Client: What chemical problem does this site on the Pleosporales nucleoside 2-deoxyribosyltransferase pose for a 63-residue minibinder?

The target is: MDPSKPLGMTNIEKEVEDKKKQLPPWPTPVREPHKDFVHCNPPQPPQYRKFTVFTAGSIEMGDAVNWQPLMANMLNHLPITVCNPRKGSWDQSITQQAKNKLFKQQVVWELGALEQADVICFFFDTETKSPVSLLELGVWAASDKVVVCCGDAFWKSGNVHITCERYGVPCVKSFTELVPKVEEMLKEKGMELDGKGDLIEENEHVPKEKPKKKTQLEAEKKQLEEKIAQLEQRTRSRICKWMLCWPHSRRSDRVRK

The starting binder is: MSDELRYTDEEYREFFRNVADVGGDDRRLIREVLEEVSNDPGEREKVDALFDIHRAQEARRRR

This is the structural model for those sequences.
């Protein structure tokens, strides 16, 4: 087994030197993953477990340190899905038209995984600018499912730290601190494990809904209001029937003594 | 088919100001993102998708 490769990687990925020692060494020996652990990369549709982590943050067109596979490895004792948008290389002989199709597939893949994730974790490589990851953080910061690692040397660390403070996003300054924060948020989202590390309930994915347009939300709100009114009418009818059929006068006198 | 950006520079600038550079107009960050989207079709598609999500979020807030 090649100890320098993350468990579960199937694509060749660019090796990136960690000049600033931002990541801990890869664990040796390699741990066997939990039997339910899944590590997903685009374009294959994710195999969602009940709880999912999306590894957002610095990729920098392949030039950021390889933190996403390490995060997946550090979480692989859990019965979860890790969605990792950082993929290895593809067949270089494909046409530009085929490449464009793959780019669109990857974006659709990433948006779906961001929507389905219970935790979105960001790691900002201090040696990158990561402009797209900054936008991604800004879009998702208010979602109550983001955790961030951003060291002081990152060129926009001040903006990241202020954003996290503003939206109540847990923010740490090292990768080593990030891993337990991801685990903490999974527990806050309801992940409970038994003594063997297995999920205490069925590990069944419950799909989350996509963001909807305003008109769709208004229509659904109207439908929900109508359903609530029907349920309230049915509840009132049962209460009235119960009061009329039961010997109300005898019981109320006895109870009031 | 088209390599042109889906949104104008001013539209991208407003988006970036609202989500990535709270409280300021960061011309340097805007330039970095526009260079990246111009040179990488995959990143362009992702940035436009993020902007679409932001617009949907804005519409919900205004209800």
């Amino acid at each position: 087994m090649d100890p320098s490769k993350p468990l579960g990687m199937t694509n060749i990925e660019k090796e990136v030197e960690d000049k600033k020692k931002q990541l801990p060494p890869w664990p040796t020996p390699v741990r066997e993953p939990h039997k339910d652990f899944v590590h997903c990369n685009p374009p294959q549709p994710p195999q969602y477990r009940k709880f999912t982590v999306f590894t957002a943050g610095s990729i920098e067109m392949g030039d950021a340190v390889n933190w996403q596979p390490l995060m997946a490895n550090m979480l692989n004792h859990l019965p979860i899905t890790v969605c990792n948008p950082r993929k290895g290389s593809w067949d270089q002989s494909i046409t530009q038209q085929a490449k464009n199709k793959l780019f669109k597939q990857q974006v659709v893949w990433e948006l779906g995984a961001l929507e389905q994730a219970d935790v979105i974790c960001f790691f900002f490589d201090t040696e990158t600018k990561s402009p797209v990851s900054l936008l991604e953080l800004g879009v998702w910061a208010a979602s109550d499912k983001v955790v961030v690692c951003c060291g002081d040397a990152f060129w926009k660390s001040g903006n990241v730290h202020i954003t996290c403070e503003r939206y109540g996003v847990p923010c740490v300054k090292s990768f080593t601190e990030l891993v337990p924060k991801v685990e903490e948020m999974l527990k806050e989202k309801g992940m409970e494990l038994d003594g063997k590390g297995d999920l205490i309930e069925e590990n069944e994915h419950v799909p989350k809904e996509k963001p909807k347009k305003k008109t769709q939300l208004e229509a659904e709100k109207k439908q929900l209001e109508e359903k609530i009114a029907q349920l309230e009418q049915r509840t009132r009818s049962r209460i009235c029937k119960w009061m009329l059929c039961w010997p109300h006068s005898r019981r109320s006198d006895r109870v009031r003594k | 088919m088209s390599d042109e950006l889906r949104y104008t520079d001013e539209e991208y600038r407003e988006f970036f100001r609202n989500v990535a550079d709270v409280g300021g107009d960061d011309r340097r960050l805007i330039r970095e993102v526009l260079e990246e989207v111009s040179n990488d079709p995959g990143e362009r598609e992702k940035v436009d998708a993020l902007f679409d999500i932001h617009r949907a979020q804005e519409a919900r807030r205004r209800r």

Consultant: The binder has to cover a greasy helical surface while accommodating the charges around it. The target's Val132, Leu135 and Val139 are hydrophobic, its Glu110 and Glu136 are acidic, and its loops present Lys129, Trp155 and Lys156. All structures and binding outcomes here are computed rather than measured.

Client: Does D40E+A59K make the binder less effective?

Consultant: Yes, far less effective by prediction. Binder loop residue Asp40 rests against target Met61, while Ala59 in helix 3 has no steady partner. The variant cannot be placed reliably, so neither swap can be singled out. The start remains the running best.

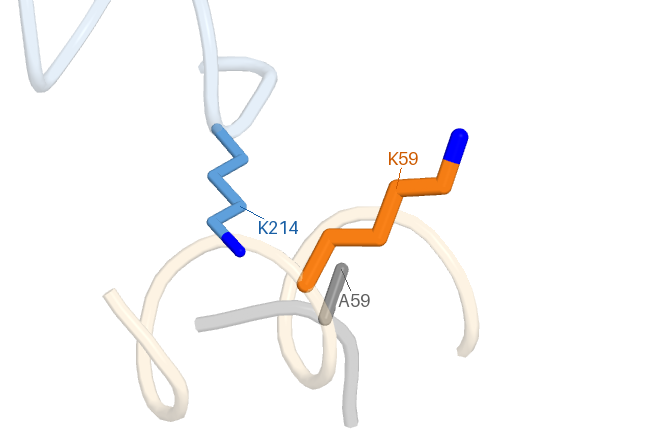
A59K near target Lys214, with the variant laid onto the earlier pose, the old side chain gray, the new one orange and the target blue. Throughout, dashed lines are the polar contacts of just the one model drawn; a bond that most other predictions lack is treated as absent in the text.

Client: How does K46Y alter recognition of the target?

Consultant: Predicted recognition worsens. The binder's Lys46, in helix 3, forms salt bridges with target Glu110 and Glu136. Tyrosine touches both and hydrogen-bonds to Glu136, but a neutral ring probably cannot replace a positive charge between two acids.

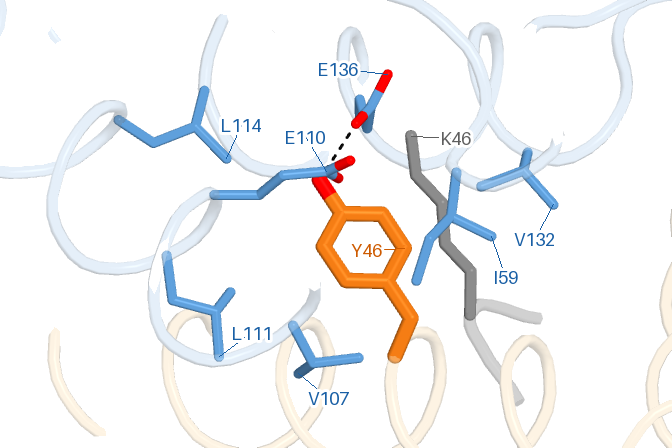
K46Y among target Val107, Glu110, Val132 and Glu136.

Client: How should P41W rank against the running best?

Consultant: Far below it in the predictions. Binder Pro41 begins helix 3 and lies against target Phe103. With tryptophan, no dependable pose emerges. The bulky ring may not fit, or proline may be needed to shape the start of the helix.

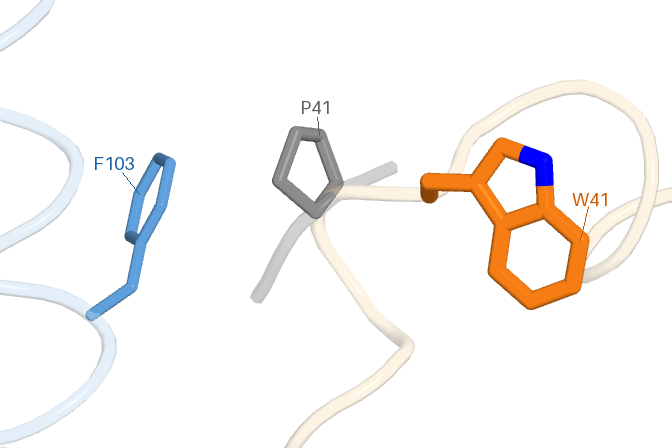
P41W beside target Phe103, with the variant laid onto the earlier pose.

Client: Briefly: F16M+D26N and binding?

Consultant: The pair severely impairs predicted binding. The binder's Phe16, in helix 1, contacts target Leu135, and its loop residue Asp26 pairs with target Lys156. Asparagine would forfeit that salt bridge, but with two swaps and no trustworthy pose, the cause stays uncertain.

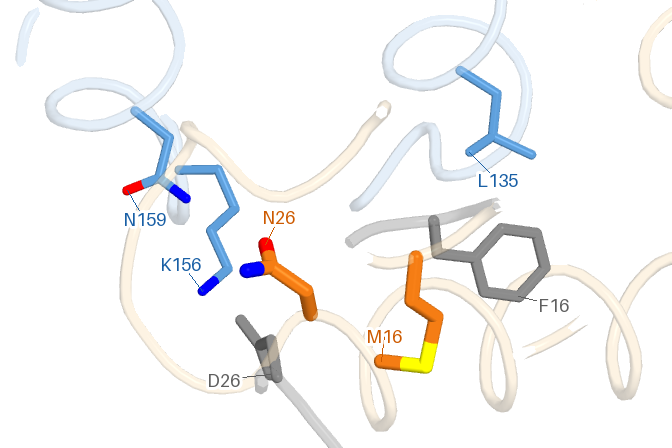
F16M+D26N near target Leu135, Lys156 and Asn159, with the variant laid onto the earlier pose.

Client: Does V47L render the binder less effective?

Consultant: Yes, it is expected to. Binder Val47, in helix 3, nestles against target Val132 and Leu135. Leucine only grazes Leu135, and the binder shifts, suggesting that this spot suits a compact side chain.

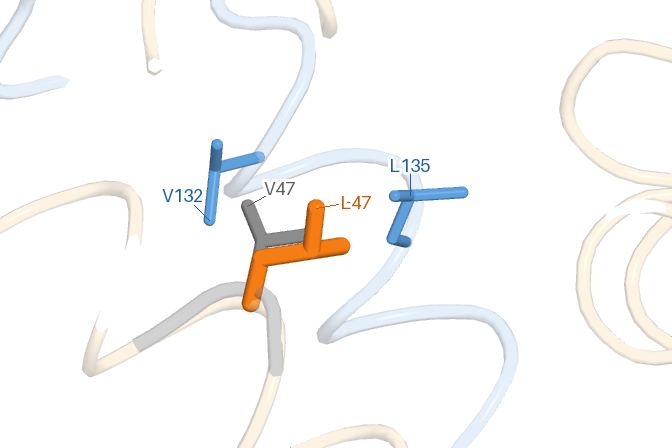
V47L beside target Val132 and Leu135.

Client: What does K46M do to recognition?

Consultant: Modelled recognition worsens sharply, with no reliable placement of the binder. Methionine resembles lysine in length and flexibility but cannot form the salt bridges to target Glu110 and Glu136, which again points to the charge.

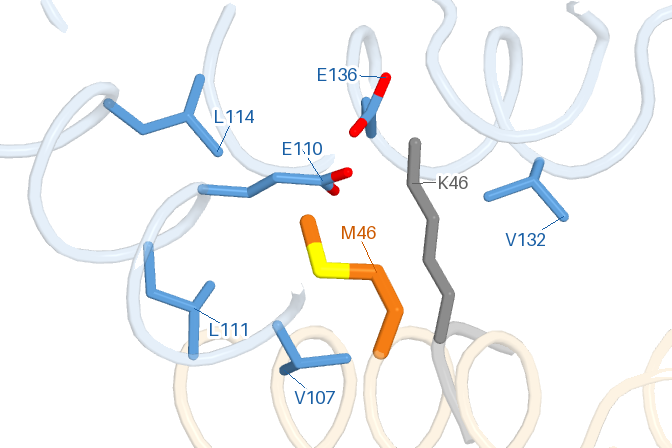
K46M among target Glu110, Val132 and Glu136.

Client: Where does R28E rank against the running best?

Consultant: Above it in predicted binding, so this design becomes the running best. Both arginine and glutamate at this helix 2 position lean on target Trp155. Elsewhere, binder Glu43 gains contact with target Val132, and binder Glu36 no longer sits near the like charge of target Glu60. An acid plausibly suits the nearby target Lys129 and Lys156 better than arginine does.

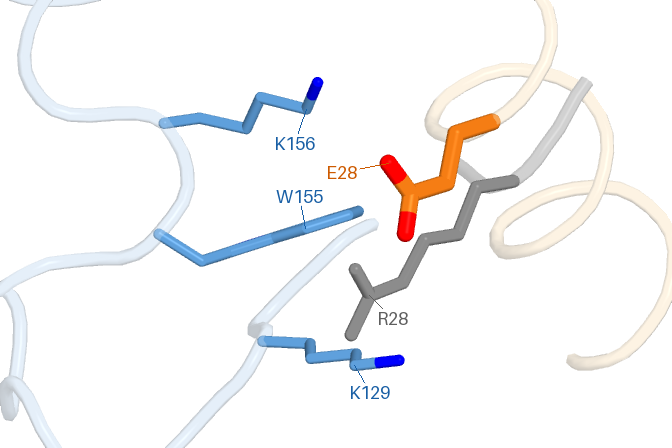
R28E with target Lys129, Trp155 and Lys156.

Client: In short, E32D+L50Y and binding?

Consultant: Essentially no predicted effect, so neither swap is kept. In binder helix 2, Asp32 preserves glutamate's salt bridge to target Lys129. In helix 3, Tyr50 trades leucine's contact with target Leu135 for Leu111 and hydrogen-bonds to target Glu136 and Trp140. The binder moves, and its Val19 and Val33 also leave Leu135, so gains and losses may cancel.

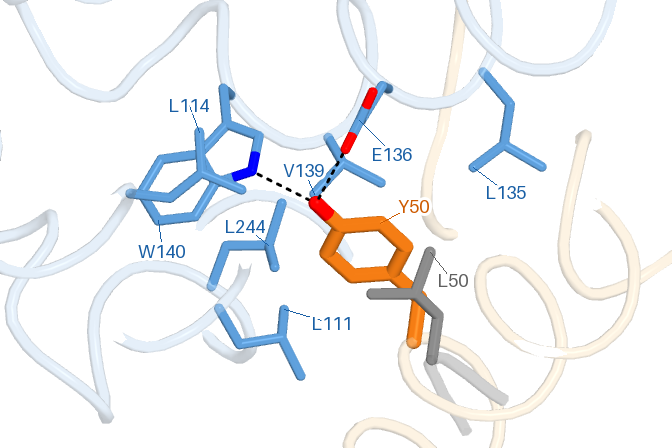
L50Y among target Leu111, Leu135, Glu136 and Trp140, with the old binder laid onto the new pose.

Client: Is the binder less effective with F16L+K46F?

Consultant: Yes, according to the predictions. Binder Leu16 still meets target Leu135, as phenylalanine does. Binder Phe46 lies against target Glu110 and Glu136 without lysine's salt bridges, and the pose changes. Lost charge fits the other swaps at position 46, though this pair does not isolate it.

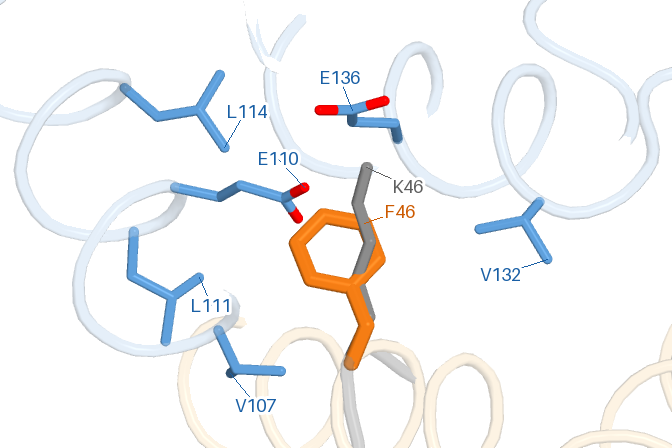
K46F near target Val107, Glu110, Val132 and Glu136, with the old binder laid onto the new pose.

Client: How does L29M change recognition?

Consultant: Computed recognition worsens. In the running best, Leu29 of helix 2 touches target Trp155. Methionine instead reaches target Pro131, Leu134 and Leu135, while binder Glu36 loses target Val132. The new partners look suitable, so the contacts do not readily explain the decline.

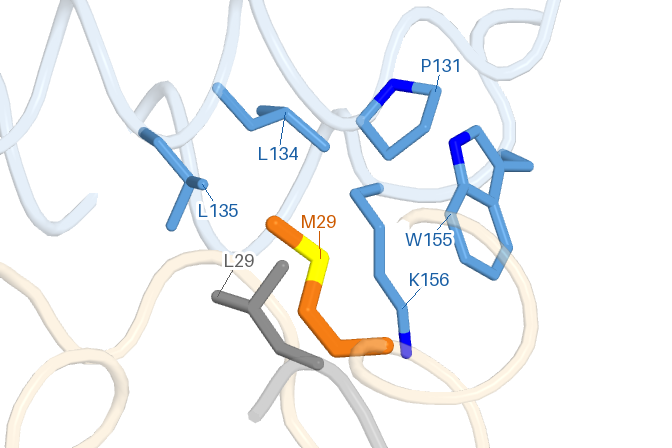
L29M among target Pro131, Leu134, Leu135 and Trp155.

Client: How should F15I+V19Y be ranked?

Consultant: Far below the running best, as modelled. In binder helix 1, Ile15 retains phenylalanine's contacts with target Leu135 and Val139. Tyr19 gives up valine's hold on both, keeping target Gly138 and reaching Thr163. The binder shifts, bringing its Glu36 near target Glu60 again. Tyrosine may be too large here, but either swap could contribute.

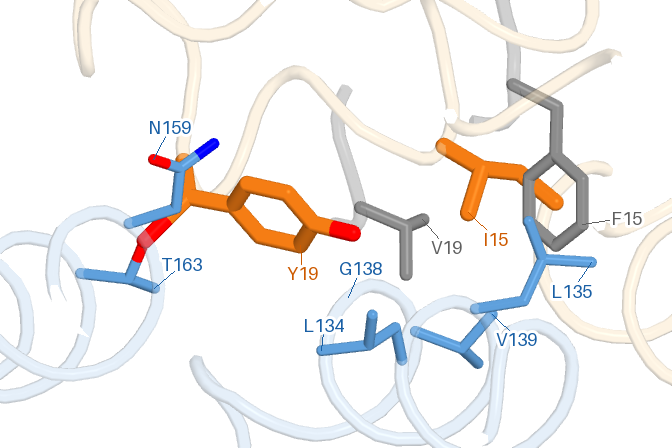
F15I+V19Y near target Leu135, Gly138, Val139 and Thr163, with the old binder laid onto the new pose.

Client: Briefly: K46Y+Q57R and binding?

Consultant: They impair it in the predictions. Late in binder helix 3, Arg57 hydrogen-bonds to the backbone of target Val139, a residue that Gln57 only brushes in the running best. However, Tyr46 again replaces the salt bridges with a hydrogen bond to target Glu136, and binder Ile53 loses Val139. Arginine apparently cannot make up the difference.

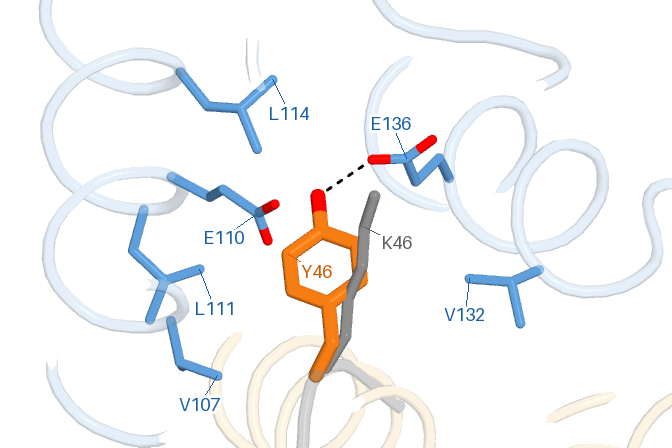
K46Y with target Glu110, Val132 and Glu136.

Client: Does V22P make the binder less effective?

Consultant: No, it is predicted to be more effective, and V22P joins R28E in the running best. Binder loop residue Val22 contacts target Ile162 and Thr163. Proline sits against target Asn159 and Ile162, and its backbone hydrogen-bonds to Arg166. Binder Ala20 also gains target Leu134, and binder Asp26 hydrogen-bonds to Asn159, although binder Phe15 loses target Leu135. Proline's rigid ring may hold the loop in a useful shape.

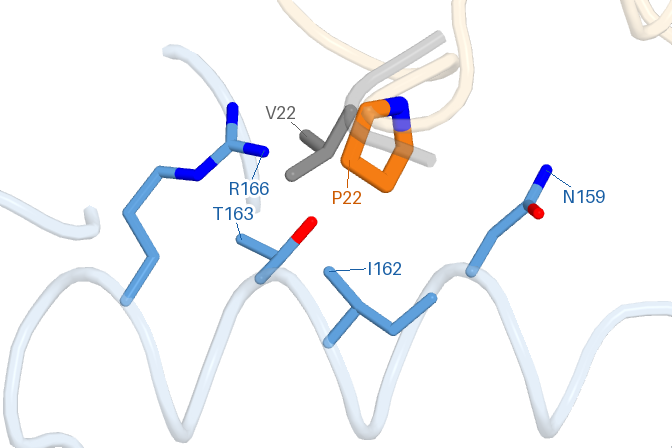
V22P among target Asn159, Ile162, Thr163 and Arg166.

Client: How does E45Y+L50M affect recognition?

Consultant: Recognition is expected to worsen. In binder helix 3, Glu45 lies along target Phe103, Lys104 and Val107, whereas tyrosine meets Asn100 and Phe103. Met50 keeps leucine's contacts with target Leu135 and Glu136 but loses Val139. Either loss of packing could be responsible.

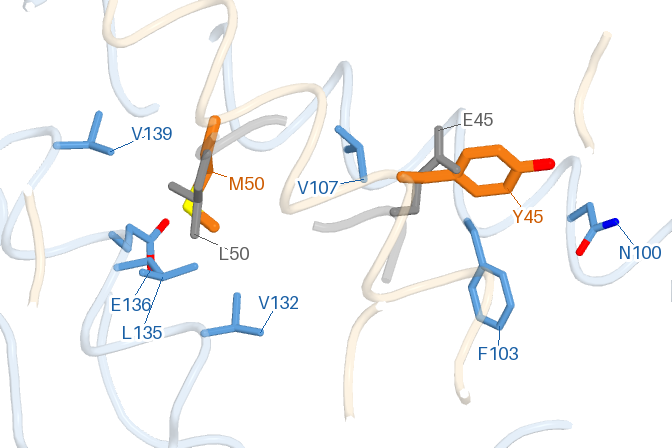
E45Y+L50M near target Asn100, Phe103, Val107, Leu135 and Val139.

Client: Where does F16V+E36V stand against the running best?

Consultant: Above it by prediction, so both swaps are kept. Binder Phe16 rests on target Leu135, which valine only skims. In binder helix 2, Glu36 rests on target Pro131, while valine lightly touches Pro131 and Val132. Binder Phe15 regains Leu135, and binder Val33 loses Pro131. Making room for Phe15 or removing an acid from a greasy patch could help, but neither swap is isolated.

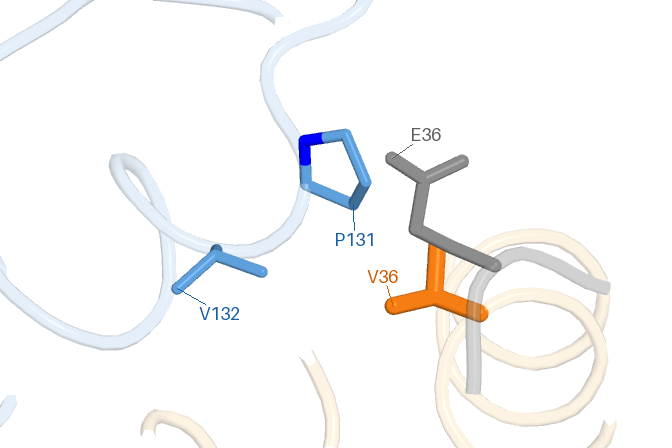
E36V beside target Pro131 and Val132.

Client: Which design is best overall?

Consultant: The one carrying F16V+V22P+R28E+E36V. Its predicted binding ranks far above the start, and its interface is modelled with confidence.

Its sequence is: MSDELRYTDEEYREFVRNVADPGGDDRELIREVLEVVSNDPGEREKVDALFDIHRAQEARRRR

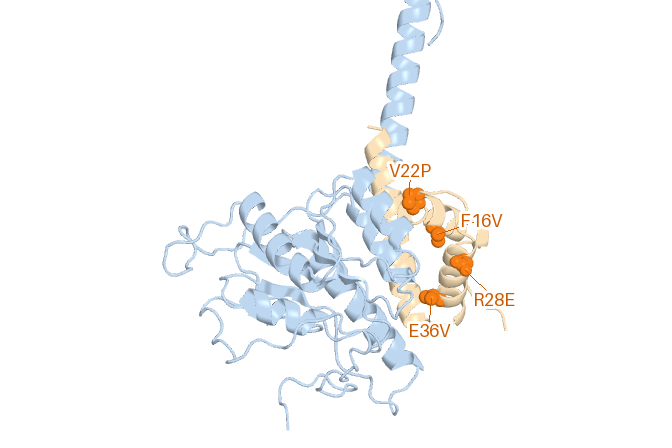
The whole final complex, with the target pale blue, the binder pale orange and the side chains that differ from the start as orange spheres.

Client: So what does this target want from a binder?

Consultant: The predictions favor a hydrophobic centre, with binder Phe15, Val19, Val33, Val47 and Leu50 gathered around target Leu135, and binder Ile53 helping to cover target Val139. Around it they favor complementary charges: binder Lys46 against target Glu110, binder Asp26 and Glu28 against target Lys156, and an acid at binder position 32 against target Lys129. Proline suits binder position 22, by target Asn159 and Ile162, and position 41, by target Phe103. Valines at binder positions 16 and 36 are favored as a pair.

They argue against neutral replacements for Lys46, tryptophan at 41, leucine at 47 and methionine at 29. Tyrosine at 19 or 45 and loss of the acid at 26 are also suspect, though that evidence comes only from paired swaps.